# Shaping a helical minibinder against a DUF2442 domain-containing protein

Target sequence: MAAPRLKITALRAAIPFKLSVSFSDGTHGVFNAAPMLAERGEGTEPLRDRGYFAKVELVNGRPIWPNYFDISPQWLQEEMERRGELERPKPPRRSLGSA

Starting binder, 74 residues: SLSEEELEAFLAAFRKAFLKELREFESEVEEEIDKVGDPELAEILWDELDRFRRASFRRMRRFKRRARRELYDA

Predicted structure:
């Protein structure tokens, strides 16, 4: 079954090289971008400057930098979960929606 | 210089316009993909949209880099 495509609903750059992220499914957290930026590549190299990193914008639910580097929301959420950086909203055990 | 400032202003305006049009295009395609019942087909179509976006961004980066080289290298 195709689920609605995940989008980022709130995004803020934080020092050093972190992104505070909220997702359309209610999850949220702080992504440590430093390991991703340590990879050598033309797309990520400018982001190693703190001022440049802070220029990220949220466009159609995706983080995008001035050089067009962007991050997939699905990849980002999966990576944050793998790293223990993702917090889920507390499931409503007695909620009518959870039945 | 003024030419450098003008180029950077153009590139910023071009980026803004491009991303606005891309967002509108993607929204329409996403709406159509959401109508697809077969989840394997839908995933293929999402992948193709992602490939289109990546190619478009690569083209924009190349354009920006070339324009700067032509102006700043002179």
């Amino acid at each position: 079954m195709a689920a609605p495509r995940l989008k980022i609903t709130a995004l803020r750059a934080a020092i050093p090289f972190k992104l505070s992220v909220s997702f359309s499914d209610g999850t949220h957290g702080v992504f440590n971008a430093a390991p991703m930026l340590a990879e050598r590549g033309e797309g990520t190299e400018p982001l190693r400057d703190r001022g440049y990193f802070a220029k990220v914008e949220l466009v159609n639910g995706r983080p995008i930098w001035p050089n067009y580097f962007d991050i997939s929301p699905q990849w980002l959420q999966e990576e944050m979960e793998r790293r223990g950086e993702l917090e889920r909203p507390k499931p409503p055990r007695r909620s009518l929606g959870s039945a | 210089s003024l030419s450098e400032e003008e180029l950077e202003a153009f590139l910023a305006a071009f980026r803004k316009a491009f991303l606005k049009e891309l967002r509108e295009f993607e929204s329409e395609v996403e709406e159509e993909i959401d109508k697809v019942g077969d989840p394997e087909l839908a995933e293929i179509l999402w992948d193709e949209l992602d490939r289109f976006r990546r190619a478009s961004f690569r083209r924009m980066r190349r354009f920006k880099r070339r324009a700067r080289r032509e102006l700043y290298d002179a």

The target was a DUF2442 domain-containing protein, possibly a single domain of it. Its site combined the strand residues E57, V59, R62 and I64 with loop residues, including R5, K7, N60, W65 through Y68, and D70. Two binder helices lay against this surface, the first presenting residues such as R15, F18 and L19, and the second W46, F57, M60 and K64.

All structures and binding outcomes described here were computed, and none was measured. Each round mutated the parent sequence, meaning the best design up to that point, and only a variant that scored above it was carried forward.

## The first helix and the target's Y68 loop

In round 1, F18→E scored below the parent sequence. The binder's phenylalanine had rested against target Y68, and the variant could not be placed reliably on the target. A charged carboxylate was probably a poor substitute for a nonpolar ring beside that tyrosine.

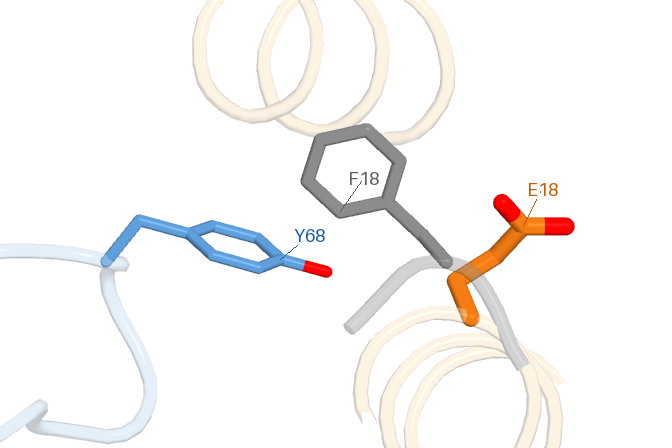
F18→E beside target Y68, with the old side chain in gray, the new one in orange and the target's residues in blue. In every panel, a dashed line is a polar contact in that particular model; the text goes by what most predictions agree on, which may be fewer bonds.

Round 2 tested R15→K, which scored far below the parent. The arginine had formed a salt bridge with target E57, hydrogen-bonded to the backbone of target W65, and lain against target P66 and Y68. With lysine, no dependable binding arrangement emerged. Positive charge alone was apparently insufficient, perhaps because lysine lacks the reach and the flat, multi-donor tip of arginine.

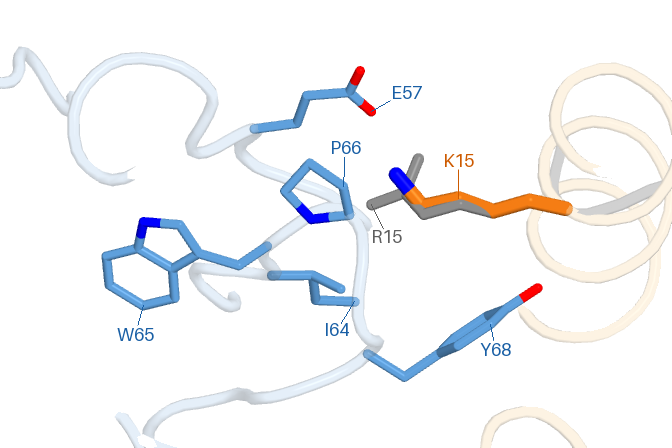
R15→K with target E57, I64, W65, P66 and Y68.

R15→M/E26→F, in round 3, also scored far below the parent. Methionine could not reproduce the arginine's salt bridge, nor could phenylalanine make the hydrogen bond that binder E26 had formed with target N60. The variant's placement was uncertain, and either loss could have contributed.

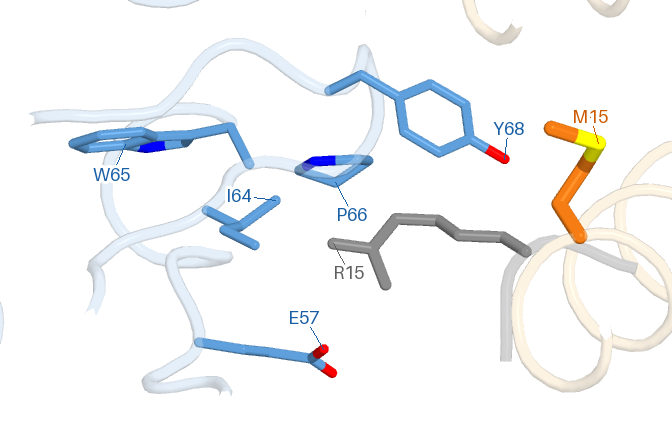
R15→M, overlaid on the earlier design's pose, near target E57, I64, W65, P66 and Y68.

## Contacts along both helices

Round 4 combined E30→L/K64→M and scored far below the parent. On the first helix, E30 had paired with target K7; on the second, K64 had hydrogen-bonded to the backbone of target P66. Nonpolar side chains can do neither, a plausible reason for the drop, although there was no trustworthy model of the new complex.

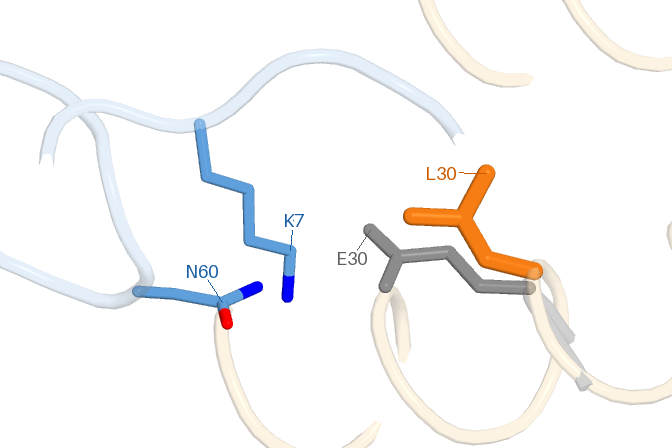
E30→L, overlaid on the earlier design's pose, near target K7 and N60.

In round 5, R15→D/R23→Y/P39→I scored below the parent. Aspartate reversed the charge that had complemented target E57. Binder R23 had leaned on target N60, while P39, in the second helix, had no consistent partner. The new contacts could not be established, and the mutations' effects could not be separated.

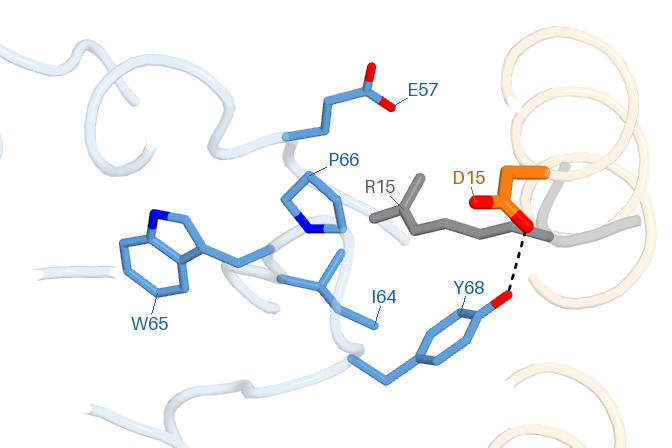
R15→D with target E57, I64, W65, P66 and Y68.

Round 6 tested R23→A/F57→Y, which scored above the parent sequence and replaced it. Where binder R23 had leaned on target N60, the small alanine only grazed V59 and N60. Binder Y57 sat against target I64, Y68 and D70, just as the phenylalanine had. A ring with a hydroxyl may have suited this partly polar patch, but the gain could equally have come from shortening residue 23.

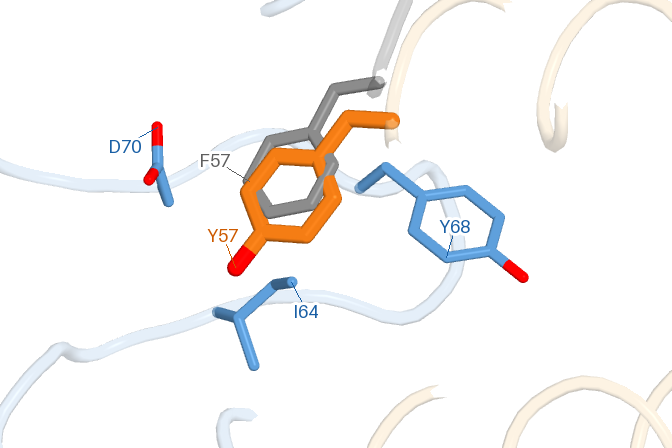
F57→Y with target I64, Y68 and D70.

With R15→V/E30→N, round 7 scored far below the new parent. In that parent, binder R15 bonded to target E57 and the backbones of W65 and P66, while binder E30 engaged target K7 and N60. Valine is short and nonpolar and asparagine is uncharged, so neither could sustain a salt bridge. This may be why the variant had no well-defined position on the target.

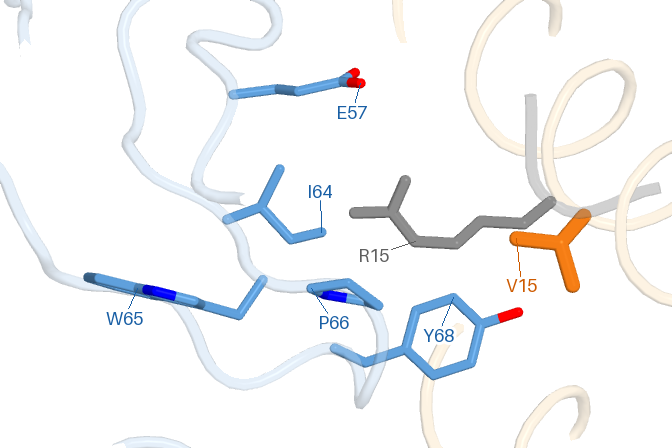
R15→V with target E57, I64, W65, P66 and Y68.

## The second helix, from target R5 to Y68

In round 8, W46→Y scored above the parent and was carried forward. Both rings lay against target R5, a common pairing of an aromatic group with arginine. Elsewhere, binder D34 came into contact with target P4. As the only mutation, W46→Y accounted for the gain; the smaller ring may have let the binder settle closer to the target's N-terminal segment.

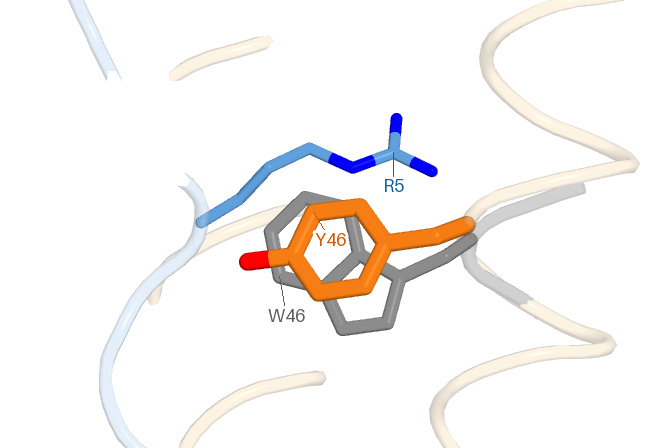
W46→Y beside target R5.

S27→H/M60→F scored far below the parent in round 9. Binder S27 had brushed target N60, and histidine made only glancing contact with N60 and K7. F60 still met target Y68, but binder F18 and L19 lost their contact with that tyrosine, and binder Y57 lost its contact with target D70. A rigid ring in place of flexible methionine may have disturbed the shared packing, though the histidine's part was not isolated.

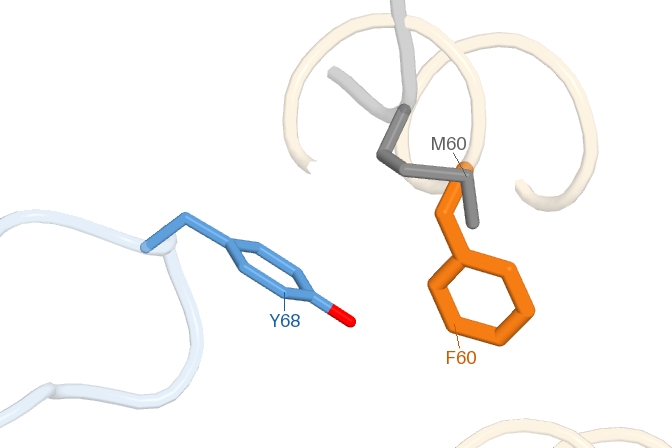
M60→F beside target Y68.

Round 10 introduced L19→I/A23→P/Y57→Q and scored far below the parent. Binder L19 and Y57 had both covered target I64 and Y68, while A23 had sat lightly by target V59 and N60. No reliable complex was predicted. Each mutation carried a possible cost: isoleucine branches closer to the backbone, proline tends to break a helix, and glutamine gives up the aromatic surface.

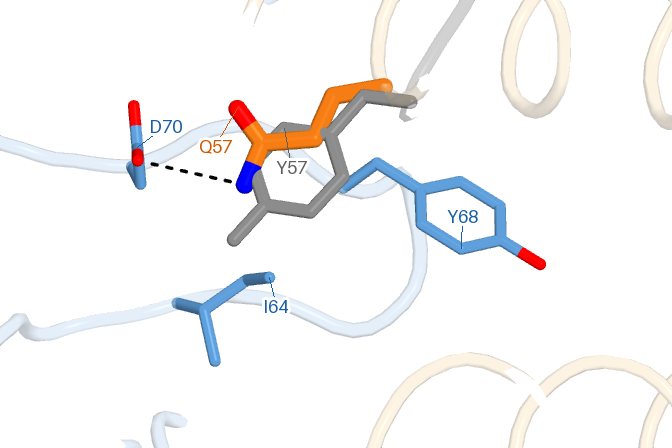
Y57→Q with target I64, Y68 and D70.

## Polar partners on the target: E57, N60 and R5

In round 11, R15→L scored far below the parent. Leucine kept contact with target Y68 but lost the salt bridge to E57, the backbone hydrogen bonds to W65 and P66, and the packing against P66. Binder D34 also parted from target P4. This single mutation suggested that hydrophobic contact could not stand in for the arginine's polar network.

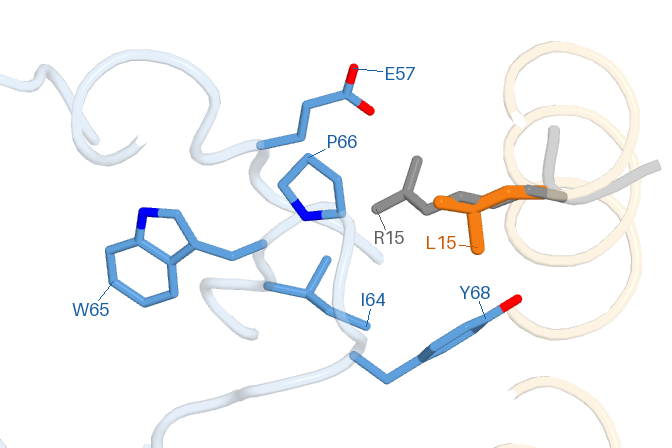
R15→L with target E57, I64, W65, P66 and Y68.

E26→Y, the mutation of round 12, scored far below the parent as well. Both glutamate and tyrosine made only marginal contact with target N60 from the first helix, so the contacts did not explain the drop.

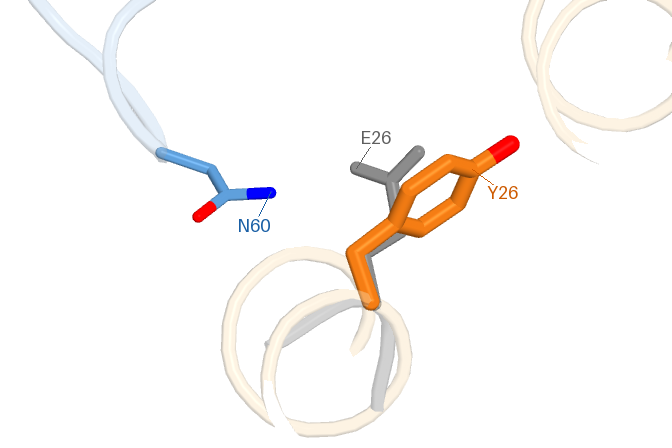
E26→Y beside target N60.

Round 13 changed the second helix with D47→Y/D50→S/M60→F and scored far below the parent. Binder D50 had formed a salt bridge with target R5, and D47 had just reached the same arginine. The variant removed those negative charges and again put phenylalanine where methionine had met target Y68. Either change could have hurt, but the modelled complex was too uncertain to tell.

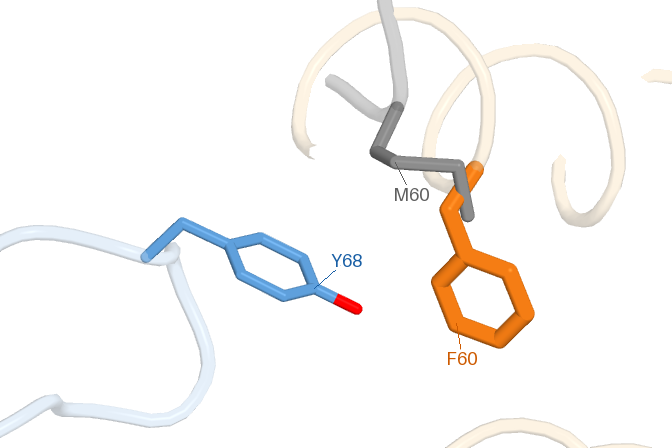
M60→F beside target Y68.

## Around target P66 and Y68

In round 14, F10→W/R15→T/K64→R scored far below the parent. Binder residue 10 had no lasting target contact in either form. T15 touched and hydrogen-bonded to target Y68, but lacked the arginine's links to E57, W65 and P66. Binder K64 had only skimmed this loop in the parent, whereas R64 bonded to the P66 backbone and lay against Y68; binder A23 also settled against target N60. These additions apparently could not offset the loss of R15.

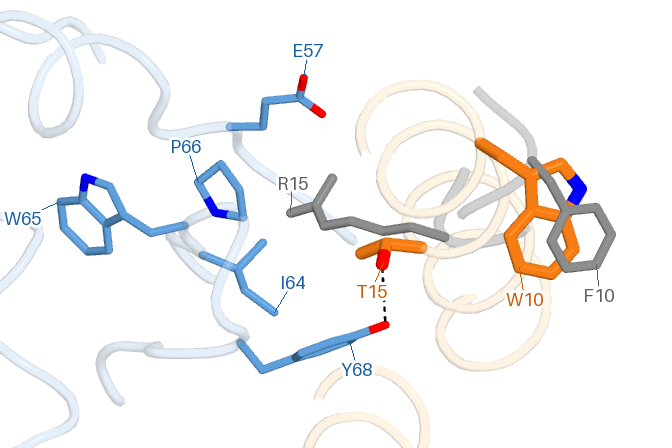
R15→T and F10→W with target E57, I64, W65, P66 and Y68.

Round 15 tested M60→W alone, and it scored far below the parent. Tryptophan contacted target Y68 as methionine had, and binder A23 gained contact with target N60, but binder L19 no longer reached Y68. The same loss had accompanied phenylalanine in round 9, suggesting that a bulky ring at position 60 interfered with the other side chains around the tyrosine.

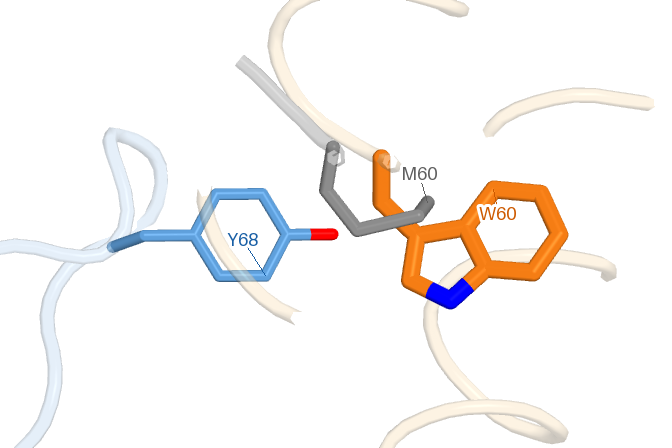
M60→W beside target Y68.

## From the target's N-terminus to its strands and loops

E26→H/D34→F scored below the parent in round 16. H26, like the glutamate, scarcely met target N60. At position 34 of the first helix, phenylalanine extended the contact from target P4 to A2 and A3. The wider contact did not account for the decline, which might have reflected the loss of either acidic side chain.

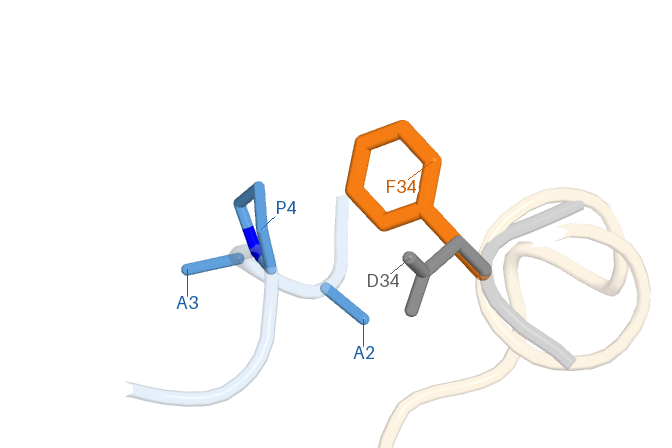
D34→F with target A2, A3 and P4.

Round 17 repeated R15→K on the current parent and scored far below it. This time the contacts could be read: lysine retained the hydrogen bond to the target's P66 backbone and the contact with Y68, but lost the E57 salt bridge, the W65 hydrogen bond and the packing against P66. That supported the inference that arginine's shape let it engage the strand and the loop together.

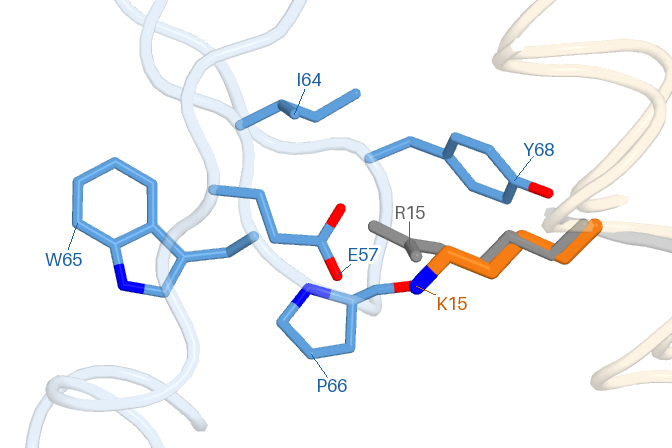
R15→K with target E57, I64, W65, P66 and Y68.

In round 18, S27→Q/D34→E/K64→Q scored above the parent and became the new parent sequence. Q27 lay against target N60 and hydrogen-bonded to it, where serine had hardly reached. E34 kept the contact with target P4 and added a hydrogen bond between its own backbone and that of target A2. Q64 turned the lysine's faint contacts into a hydrogen bond to the target's P66 backbone and packing against Y68, and binder R61 gained contact with target N67. Glutamine's long, neutral, hydrogen-bonding side chain plausibly suited these loops, but no single mutation could be credited.

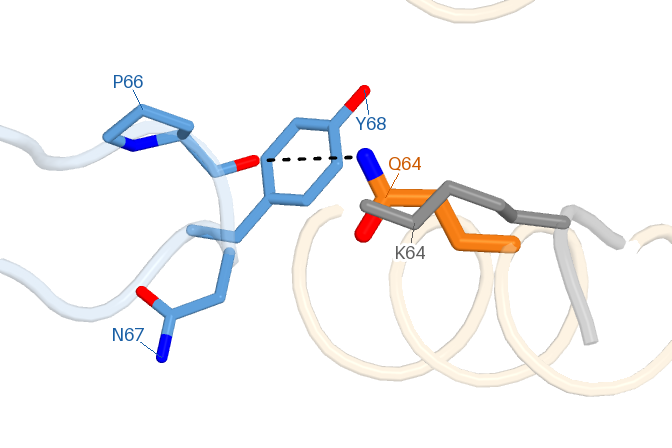
K64→Q with target P66, N67 and Y68.

Round 19 tested R15→I/L19→F/K35→I, which scored far below the parent. I15 kept only a slight touch on target Y68 from the arginine's whole network. F19 met target V59, I64 and Y68 as leucine had, and residue 35 had no regular partner before or after. Binder A23 gained packing and E26 a hydrogen bond at target N60, and binder Y57 bonded to target D70. Meanwhile, binder R61 left target N67, and Q64 lost its bond to target P66. Given round 11, losing R15 was the likeliest cause.

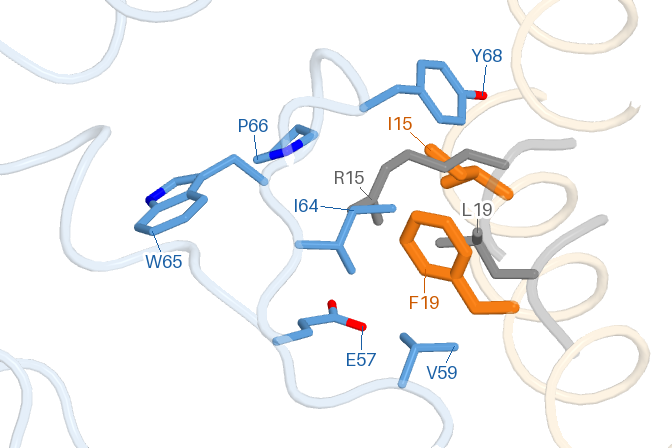
L19→F and R15→I with target E57, V59, I64, W65, P66 and Y68.

## The whole interface

The best design came from round 18: SLSEEELEAFLAAFRKAFLKELAEFEQEVEEEIEKVGDPELAEILYDELDRFRRASYRRMRRFQRRARRELYDA

It carried R23→A/S27→Q/D34→E/W46→Y/F57→Y/K64→Q and scored far above the starting binder, with a confidently predicted interface.

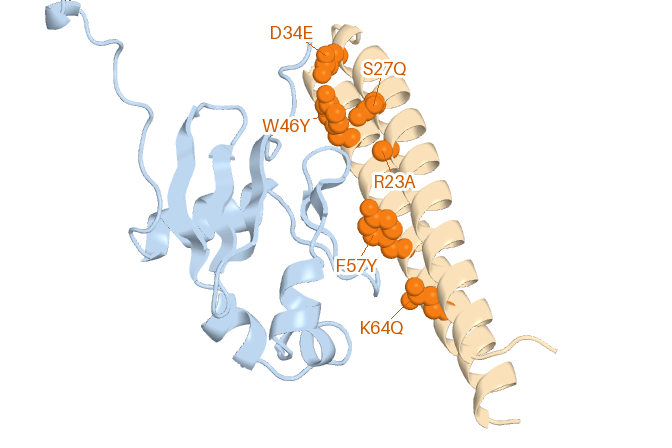
The final complex, with the target in pale blue, the binder in pale orange and the side chains that differ from the start as orange spheres.

The predictions most consistently favored arginine at binder position 15, joining target E57 to the backbone of W65 and P66. Every variant that replaced it scored lower, even with lysine. Around target Y68 and the neighboring V59 and I64, they favored a fitted hydrophobic cluster: phenylalanine at 18, leucine at 19, an aromatic ring at 57 and flexible methionine at 60, with binder R61 alongside.

Beyond that cluster, the favored design was largely polar. Glutamines at 27 and 64 hydrogen-bonded to target N60 and the P66 backbone, alanine sufficed at 23, and E34 met the target's N-terminal segment. Binder E30 and D50 complemented target K7 and R5, and tyrosine was preferred to tryptophan at 46. Binder R65 paired with target E42, and binder R53 with target D70 despite lying near the like-charged target R62, though neither binder position was varied.

The predictions argued against replacing R15, putting an acidic residue at 18, placing aromatic rings at 26 or 60, and exchanging polar partners of the target for nonpolar side chains. Extra contacts elsewhere did not improve predicted binding when the arginine network or the packing around target Y68 was lost.